# Tuning a minibinder against Enterocin A Immunity

The starting design is a 94-residue helical minibinder that rests its first and third helices against Enterocin A Immunity from Peptostreptococcus russellii. All structures and binding outcomes here come from computation, and none has been measured.

Target sequence: MKNKKEFEEEFLSKVYNLILNENTLSDERVILVEFKNNISIDGKNFNKEVGILSEKIRVLAIKKYNQKECLSKEVGKLYNYISEKGLFKRELGRGIASIGIWM

Starting binder: SELEEEAERLLKRFSSLMAQFIEVLSRPPSSASEKELEEVLDQYKEVFKELVEVAKKEEDEGGGEPFISRSALEGMSDYLSELDALLEAIKKNQ

Here is the predicted structure of the unmutated complex.
């Protein structure tokens, strides 16, 4: 069975690839870099940081849409991946103090 | 328990609607996408109402730690309010 650490490393690899992807928008890249840096800190909580990333993506999507813009397809796909893997639904069910919007 | 199973199904649907909403927002804005966003928001509101009802039943039955916390419900409510405001702003063509 694939352990938790291997799954987290796979997720981080996807984030790293998006940071380097030329189609990733500059404001999207800032959010992704923040996630990468925060997950490297001792005492990190992977699920908490993914929840924060998800929230920031939602906020950015709303902001861009109000400006008649949109997310890149690549970041949109990352958000879908998060949903498909159920990475943030446990946060929704137990209360999400780590996600600013939910407070 | 049956309430916990129902809550889990509703949370999965809520999560799916969040992803669907973002997927629509990943396309250039249009009148078609506005209709899609409204439809998704309506479904959000229905799922949220069902979650509130499940949480009330869970609280009435008592027992251990609730599966759906009050802070989670408050967060979902705040999120829906933000989406509602977004749709109103989009309709005014701001």
């Amino acid at each position: 069975m694939k352990n938790k650490k291997e799954f987290e490393e796979e997720f981080l690899s996807k984030v790293y690839n998006l940071i380097l992807n030329e189609n990733t928008l500059s404001d999207e890249r800032v959010i992704l870099v923040e996630f990468k840096n925060n997950i490297s800190i001792d005492g990190k909580n992977f699920n908490k940081e993914v929840g924060i990333l998800s929230e920031k993506i939602r906020v950015l999507a709303i902001k861009k849409y109000n400006q008649k813009e949109c997310l890149s397809k690549e970041v949109g796909k990352l958000y879908n991946y998060i949903s498909e893997k159920g990475l943030f639904k446990r946060e929704l069910g137990r209360g999400i103090a780590s996600i600013g919007i939910w407070m | 328990s049956e309430l916990e199973e129902e809550a889990e199904r509703l949370l999965k649907r809520f999560s799916s609607l969040m992803a669907q909403f973002i997927e629509v927002l990943s396309r250039p804005p249009s009148s078609a996408s506005e209709k899609e966003l409204e439809e998704v928001l309506d479904q959000y509101k229905e799922v949220f109402k069902e979650l509130v009802e499940v949480a009330k039943k869970e609280e009435d039955e008592g027992g251990g730690e609730p599966f759906i916390s009050r802070s989670a419900l408050e967060g979902m409510s705040d999120y829906l309010s933000e989406l509602d405001a977004l749709l109103e702003a989009i309709k005014k063509n701001q």

Along binder helix 1, S15 hydrogen bonds to target S83, I22 lies against target R58 and Y79, and L25 meets target A61, I62 and Y65. Binder P29, S33, L37 and I90 also gather around target Y65. From helix 3, the binder's own Y79 reaches target R58, I101 and W102.

Each candidate mutates the parent, meaning the best binder so far.

## 1. Q94N

Q94N is predicted to leave complex formation about the same. The binder's terminal glutamine has no stable partner, whereas the shorter asparagine hydrogen bonds to target K68. A bond at a presumably mobile chain end may be worth little, and the parent stays.

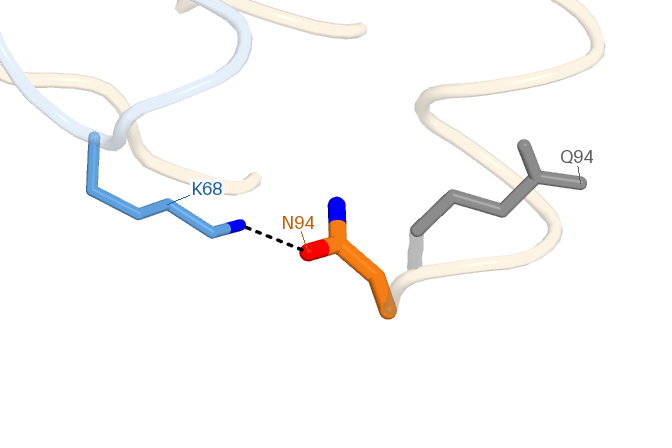
Q94N near target K68, with the old binder laid onto the new pose, the old side chain gray, the new one orange and the target blue. Dashes in these pictures mark polar contacts in a single prediction; some don't hold up in repeat predictions, and the text doesn't count them.

## 2. L86H

Carrying L86H, the binder is essentially unchanged in predicted binding. Leucine and histidine both rest against target I62 from helix 3, suggesting that this contact tolerates a more polar side chain. Leucine remains.

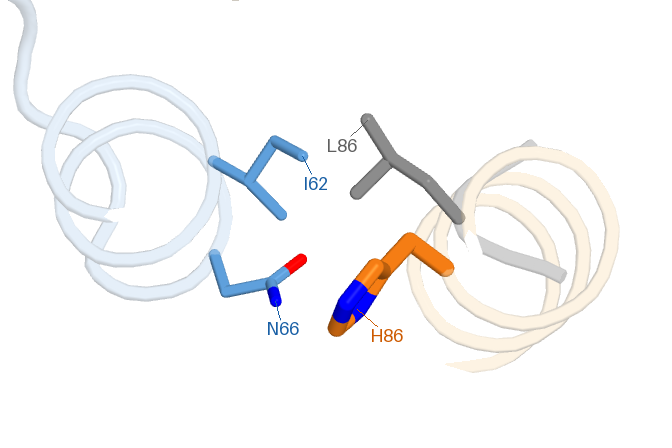
L86H beside target I62 and N66.

## 3. R27P

According to the prediction, R27P binds worse than the parent. The loop arginine only grazes target Y65 and C70, yet with proline the binder cannot be placed reliably. Proline restricts the backbone and may distort the turn after helix 1, so arginine stays.

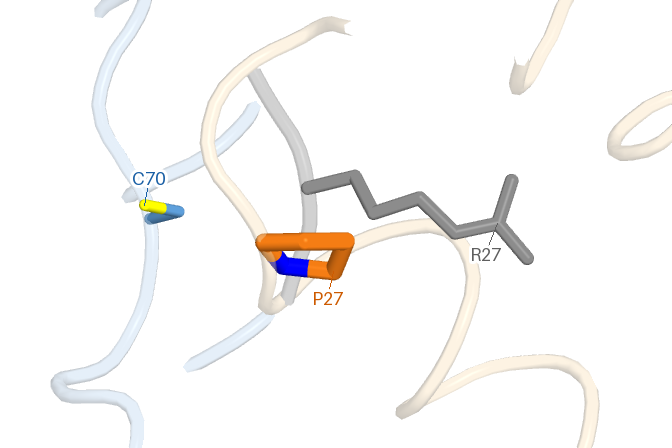
R27P beside target C70.

## 4. S33V

With S33V, the binder underperforms the parent in modelled binding. Serine in helix 2 hydrogen bonds to target Y65, which a valine side chain cannot do, and the variant's pose is uncertain. The lost hydroxyl is a plausible cause, and the mutation is dropped.

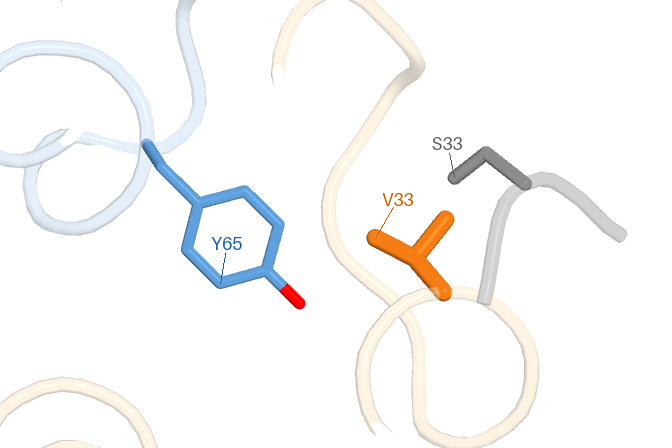
S33V beside target Y65.

## 5. S26T

In the S26T variant, predicted recognition of the target is far better. Serine at the end of helix 1 only brushes target C70, L71 and G76, while threonine settles against target L71, S72 and K73. Binder L25 also gains a backbone-to-backbone hydrogen bond with target L71.

Threonine keeps the hydroxyl and adds a methyl group, which probably fills a small gap and steadies the neighboring backbones. S26T becomes the parent.

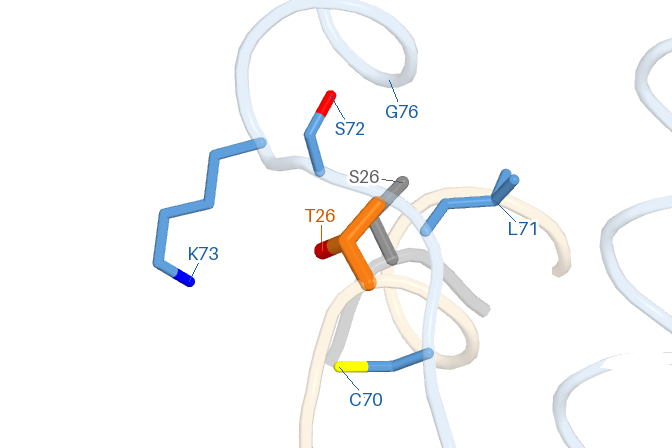
S26T among target C70, L71, S72, K73 and G76.

## 6. I22R

Against the parent, I22R is expected to lose on binding. Isoleucine in helix 1 contacts target R58 and Y79, whereas arginine lies along target Y79 and S83. The binder shifts, losing the hydrogen bonds from its S15 to target S83 and the contact from its M18 to target R58.

New contacts with target N66, E69 and C70 apparently do not compensate. A long, positive side chain probably fits poorly beside target R58, and isoleucine stays.

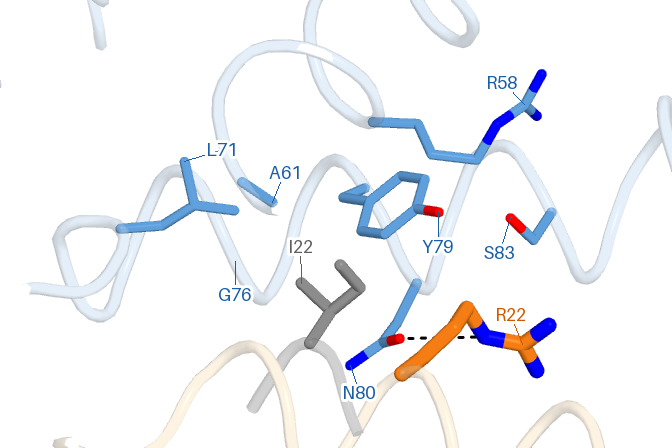
I22R with target residues including R58, Y79 and S83.

## 7. E4A

E4A is computed to have little effect on complex formation. Neither side chain makes lasting contact with the target from this early position in helix 1, which fits the tie. The parent is kept.

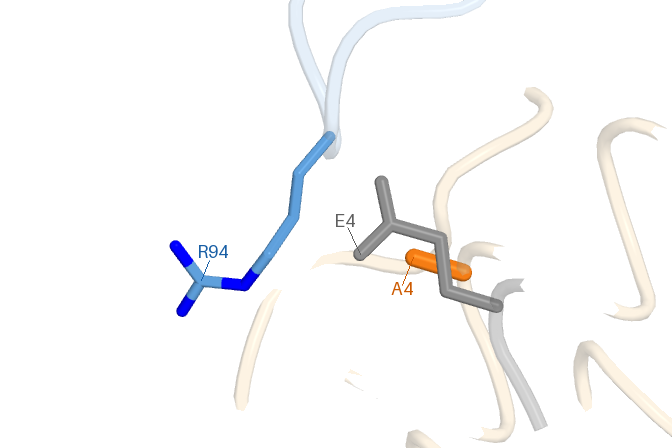
E4A shown with target R94.

## 8. I22M

Carrying I22M, the binder is severely impaired in predicted binding. Methionine keeps target Y79 but loses target R58. As the pose moves, binder S15 gives up a hydrogen bond to target S83, and binder T26 leaves target S72 and K73.

Since both arginine and methionine fall short, isoleucine's compact, branched shape seems to matter beyond its lack of charge. The mutation is discarded.

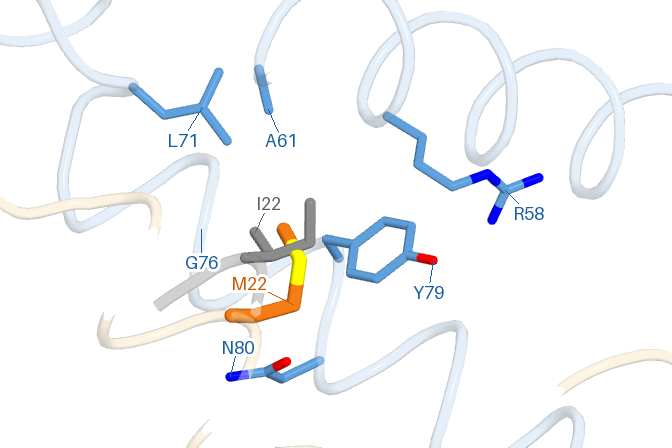
I22M with target residues including R58, L71 and Y79.

## 9. E4D

According to the prediction, E4D binds about as well as the parent. Aspartate forms a salt bridge with target R94 where glutamate had no steady partner. Competition from water may cancel the benefit of such a peripheral pair, and glutamate stays.

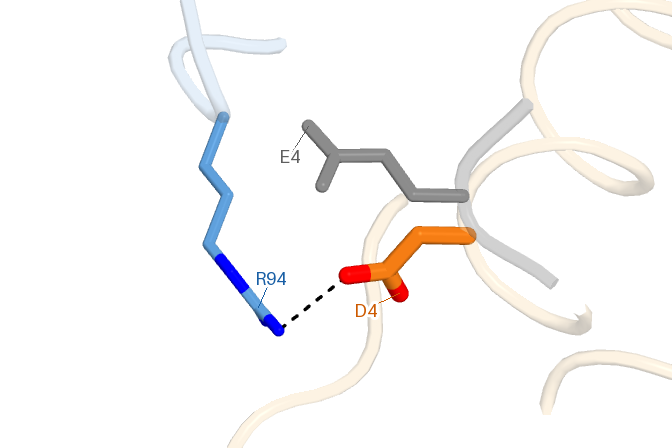
E4D beside target R94.

## 10. L25M

With L25M, the binder outperforms the parent in computed binding. Both helix 1 residues contact target A61 and Y65 and make the backbone bond to target L71. The gains appear elsewhere: binder I22 reaches target L71, and binder L86 reaches target Y65.

Flexible methionine may let the surrounding side chains seat more closely. The parent is now S26T+L25M.

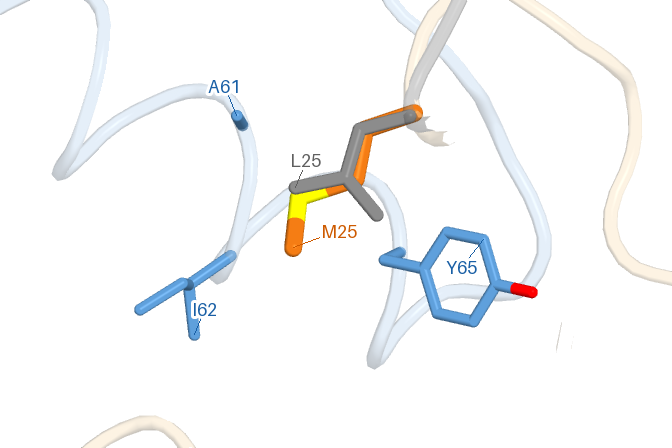
L25M against target A61, I62 and Y65.

## 11. L37A

In the L37A variant, modelled recognition is poorer. Alanine in helix 2 still touches target Y65, but the binder repositions. Its F21 moves onto target A61 and Y65, its M25 trades target A61 for K64, its I22 leaves target R58, and its S15 loses the backbone bond to target S83.

Leucine's bulk probably helps hold the interface in register, and it is retained.

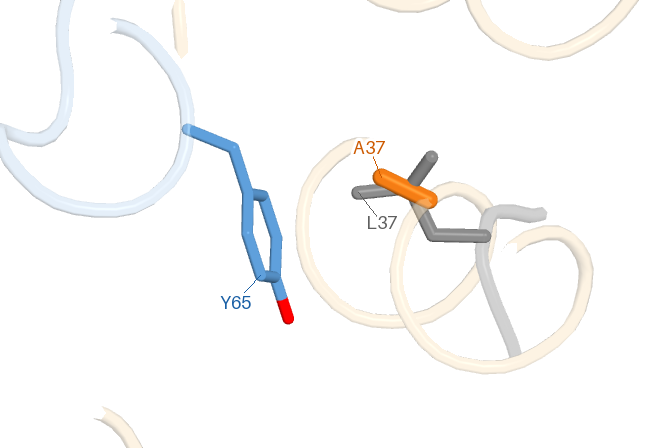
L37A beside target Y65.

## 12. K12V

Against the parent, K12V is predicted to tie on binding. Lysine and valine both lean on target L87 from helix 1, so the contact probably needs only some hydrocarbon surface. Lysine stays.

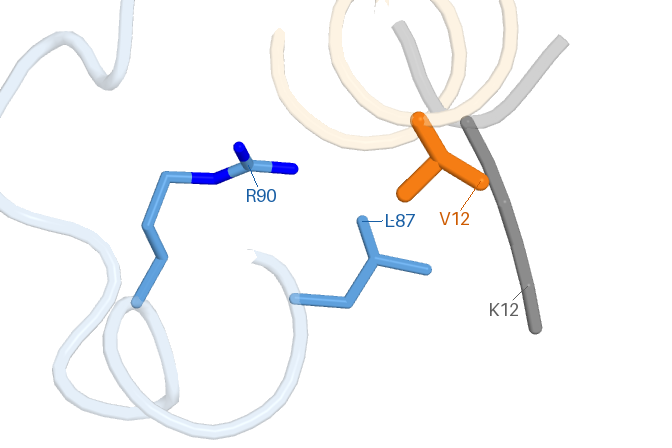
K12V near target L87 and R90.

## 13. P29N

P29N is predicted to strongly disfavor complex formation. The loop proline nestles against target Y65, K68 and E69. Of these, asparagine keeps only Y65, adding a hydrogen bond to it, and the pose shifts.

Binder A19 and I22 pick up target Y79 and I57, respectively, but the gains seem unable to replace the ring's rigidity and broad contact. Proline remains.

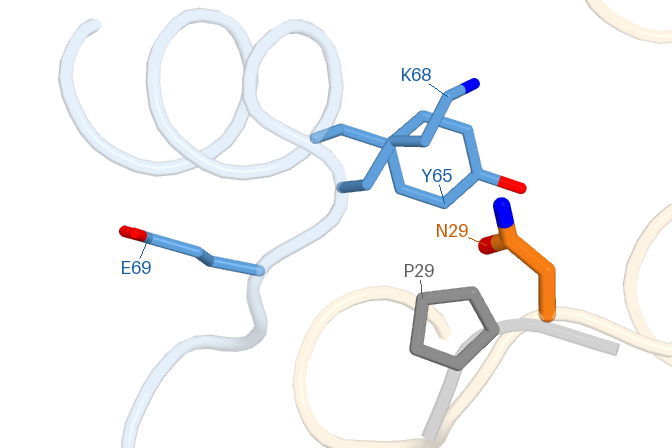
P29N beside target Y65, K68 and E69.

## 14. S69H

Carrying S69H, the binder is about level with the parent in expected binding. The loop serine has no persistent contact in this parent, while histidine touches target G95. Binder A19 also gains target Y79, and binder Y79 gains target W102. These additions do not explain the tie, and serine stays.

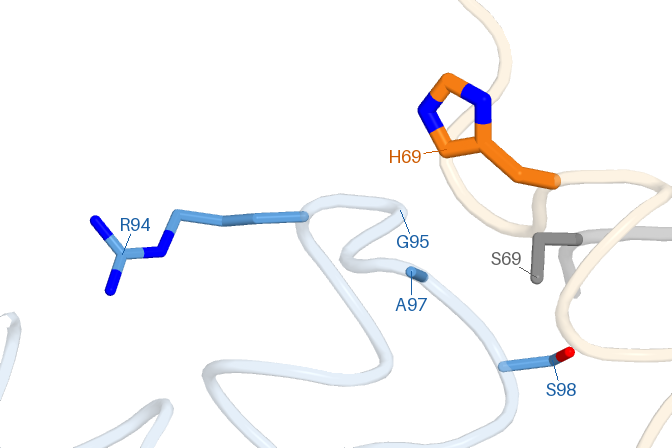
S69H near target R94, G95, A97 and S98.

## 15. Y79A

According to the prediction, Y79A binds worse than the parent. The helix 3 tyrosine covers target R58 and I62, whereas alanine meets target W102 and M103 in an altered pose. Helix 1 gains contacts, but binder L83 loses target I62 and binder L86 loses target Y65.

The large ring probably keeps helix 3 aligned along the target, and it is kept.

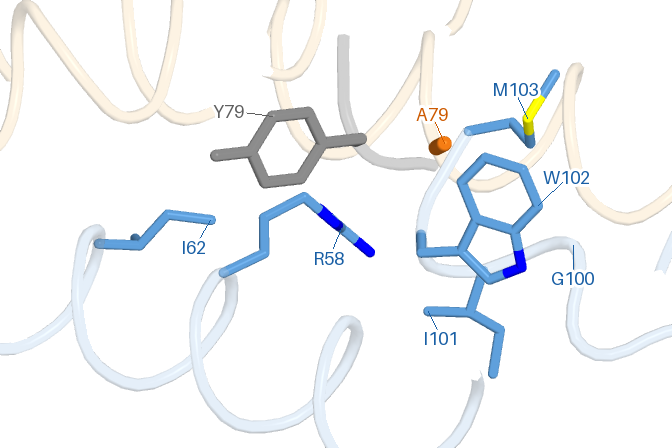
Y79A with target residues including R58, I62, W102 and M103.

## 16. I22M

With I22M, now on the S26T+L25M background, the binder underperforms the parent in modelled binding. Methionine keeps target L71 and Y79 and adds G76, but again loses target R58. Binder Y79 and L83 come away from target I62, binder L86 leaves target Y65, and binder E82 approaches the like-charged target E55.

Every replacement tried here loses target R58, which suggests that this contact matters. Isoleucine stays.

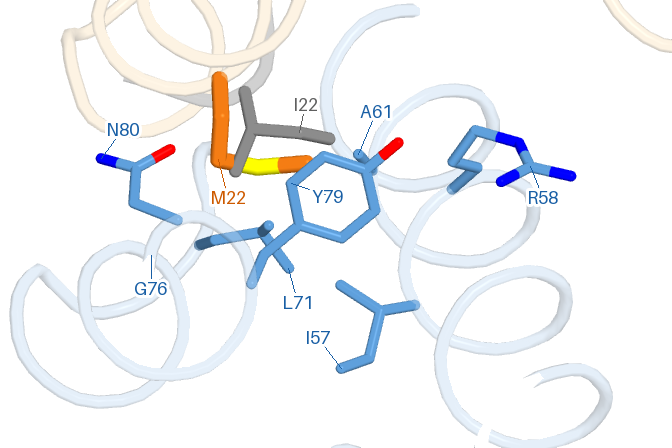
I22M with target residues including R58, L71, G76 and Y79.

## 17. F14Y

In the F14Y variant, predicted recognition is better. Phenylalanine in helix 1 contacts target M103, while tyrosine lies against target L92. Binder E8, S15 and A19 gain contacts with target I96, F88 and Y79, respectively.

No hydrogen bond to the target appears for the added hydroxyl, so the benefit may come from better seating of helix 1. F14Y is carried forward.

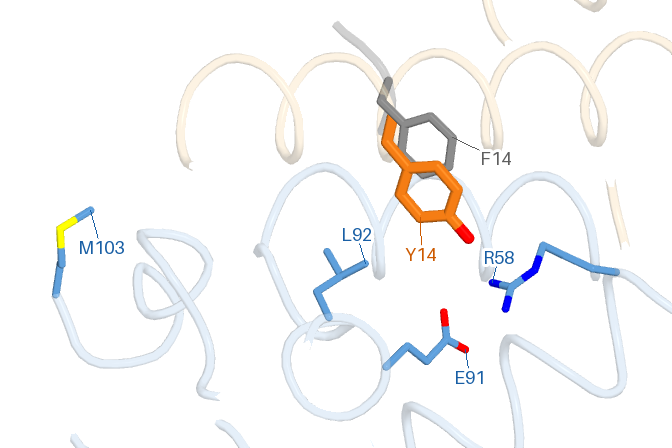
F14Y among target R58, E91, L92 and M103.

## What the predictions favor

The best design overall is F14Y+L25M+S26T. It is predicted to bind far better than the start, with a confidently modelled interface.

Final binder: SELEEEAERLLKRYSSLMAQFIEVMTRPPSSASEKELEEVLDQYKEVFKELVEVAKKEEDEGGGEPFISRSALEGMSDYLSELDALLEAIKKNQ

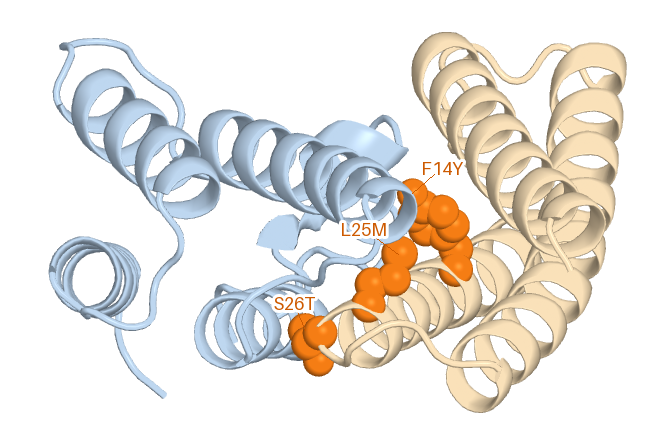
The whole final complex, with the target pale blue, the binder pale orange and the side chains of F14Y+L25M+S26T as orange spheres.

The predictions favor a closely fitted binder helix 1. That means branched isoleucine at 22 against target R58 and Y79, flexible methionine at 25 against target A61 and Y65, and threonine at 26 beside target S72 and K73. Tyrosine at 14 suits target L92, and the better designs preserve the hydrogen bonds from binder S15 to target S83.

Around target Y65, they favor a rigid proline at binder position 29, a hydrogen-bonding serine at 33 and a bulky leucine at 37. In helix 3, they prefer a large aromatic at 79 over target R58 and I62.

They argue against long, flexible side chains at binder position 22, proline at 27, valine at 33, asparagine at 29 and trimming 37 or 79 to alanine. Extra polar contacts at the binder's ends bring little predicted benefit, so close packing through the middle of the interface looks like the better priority.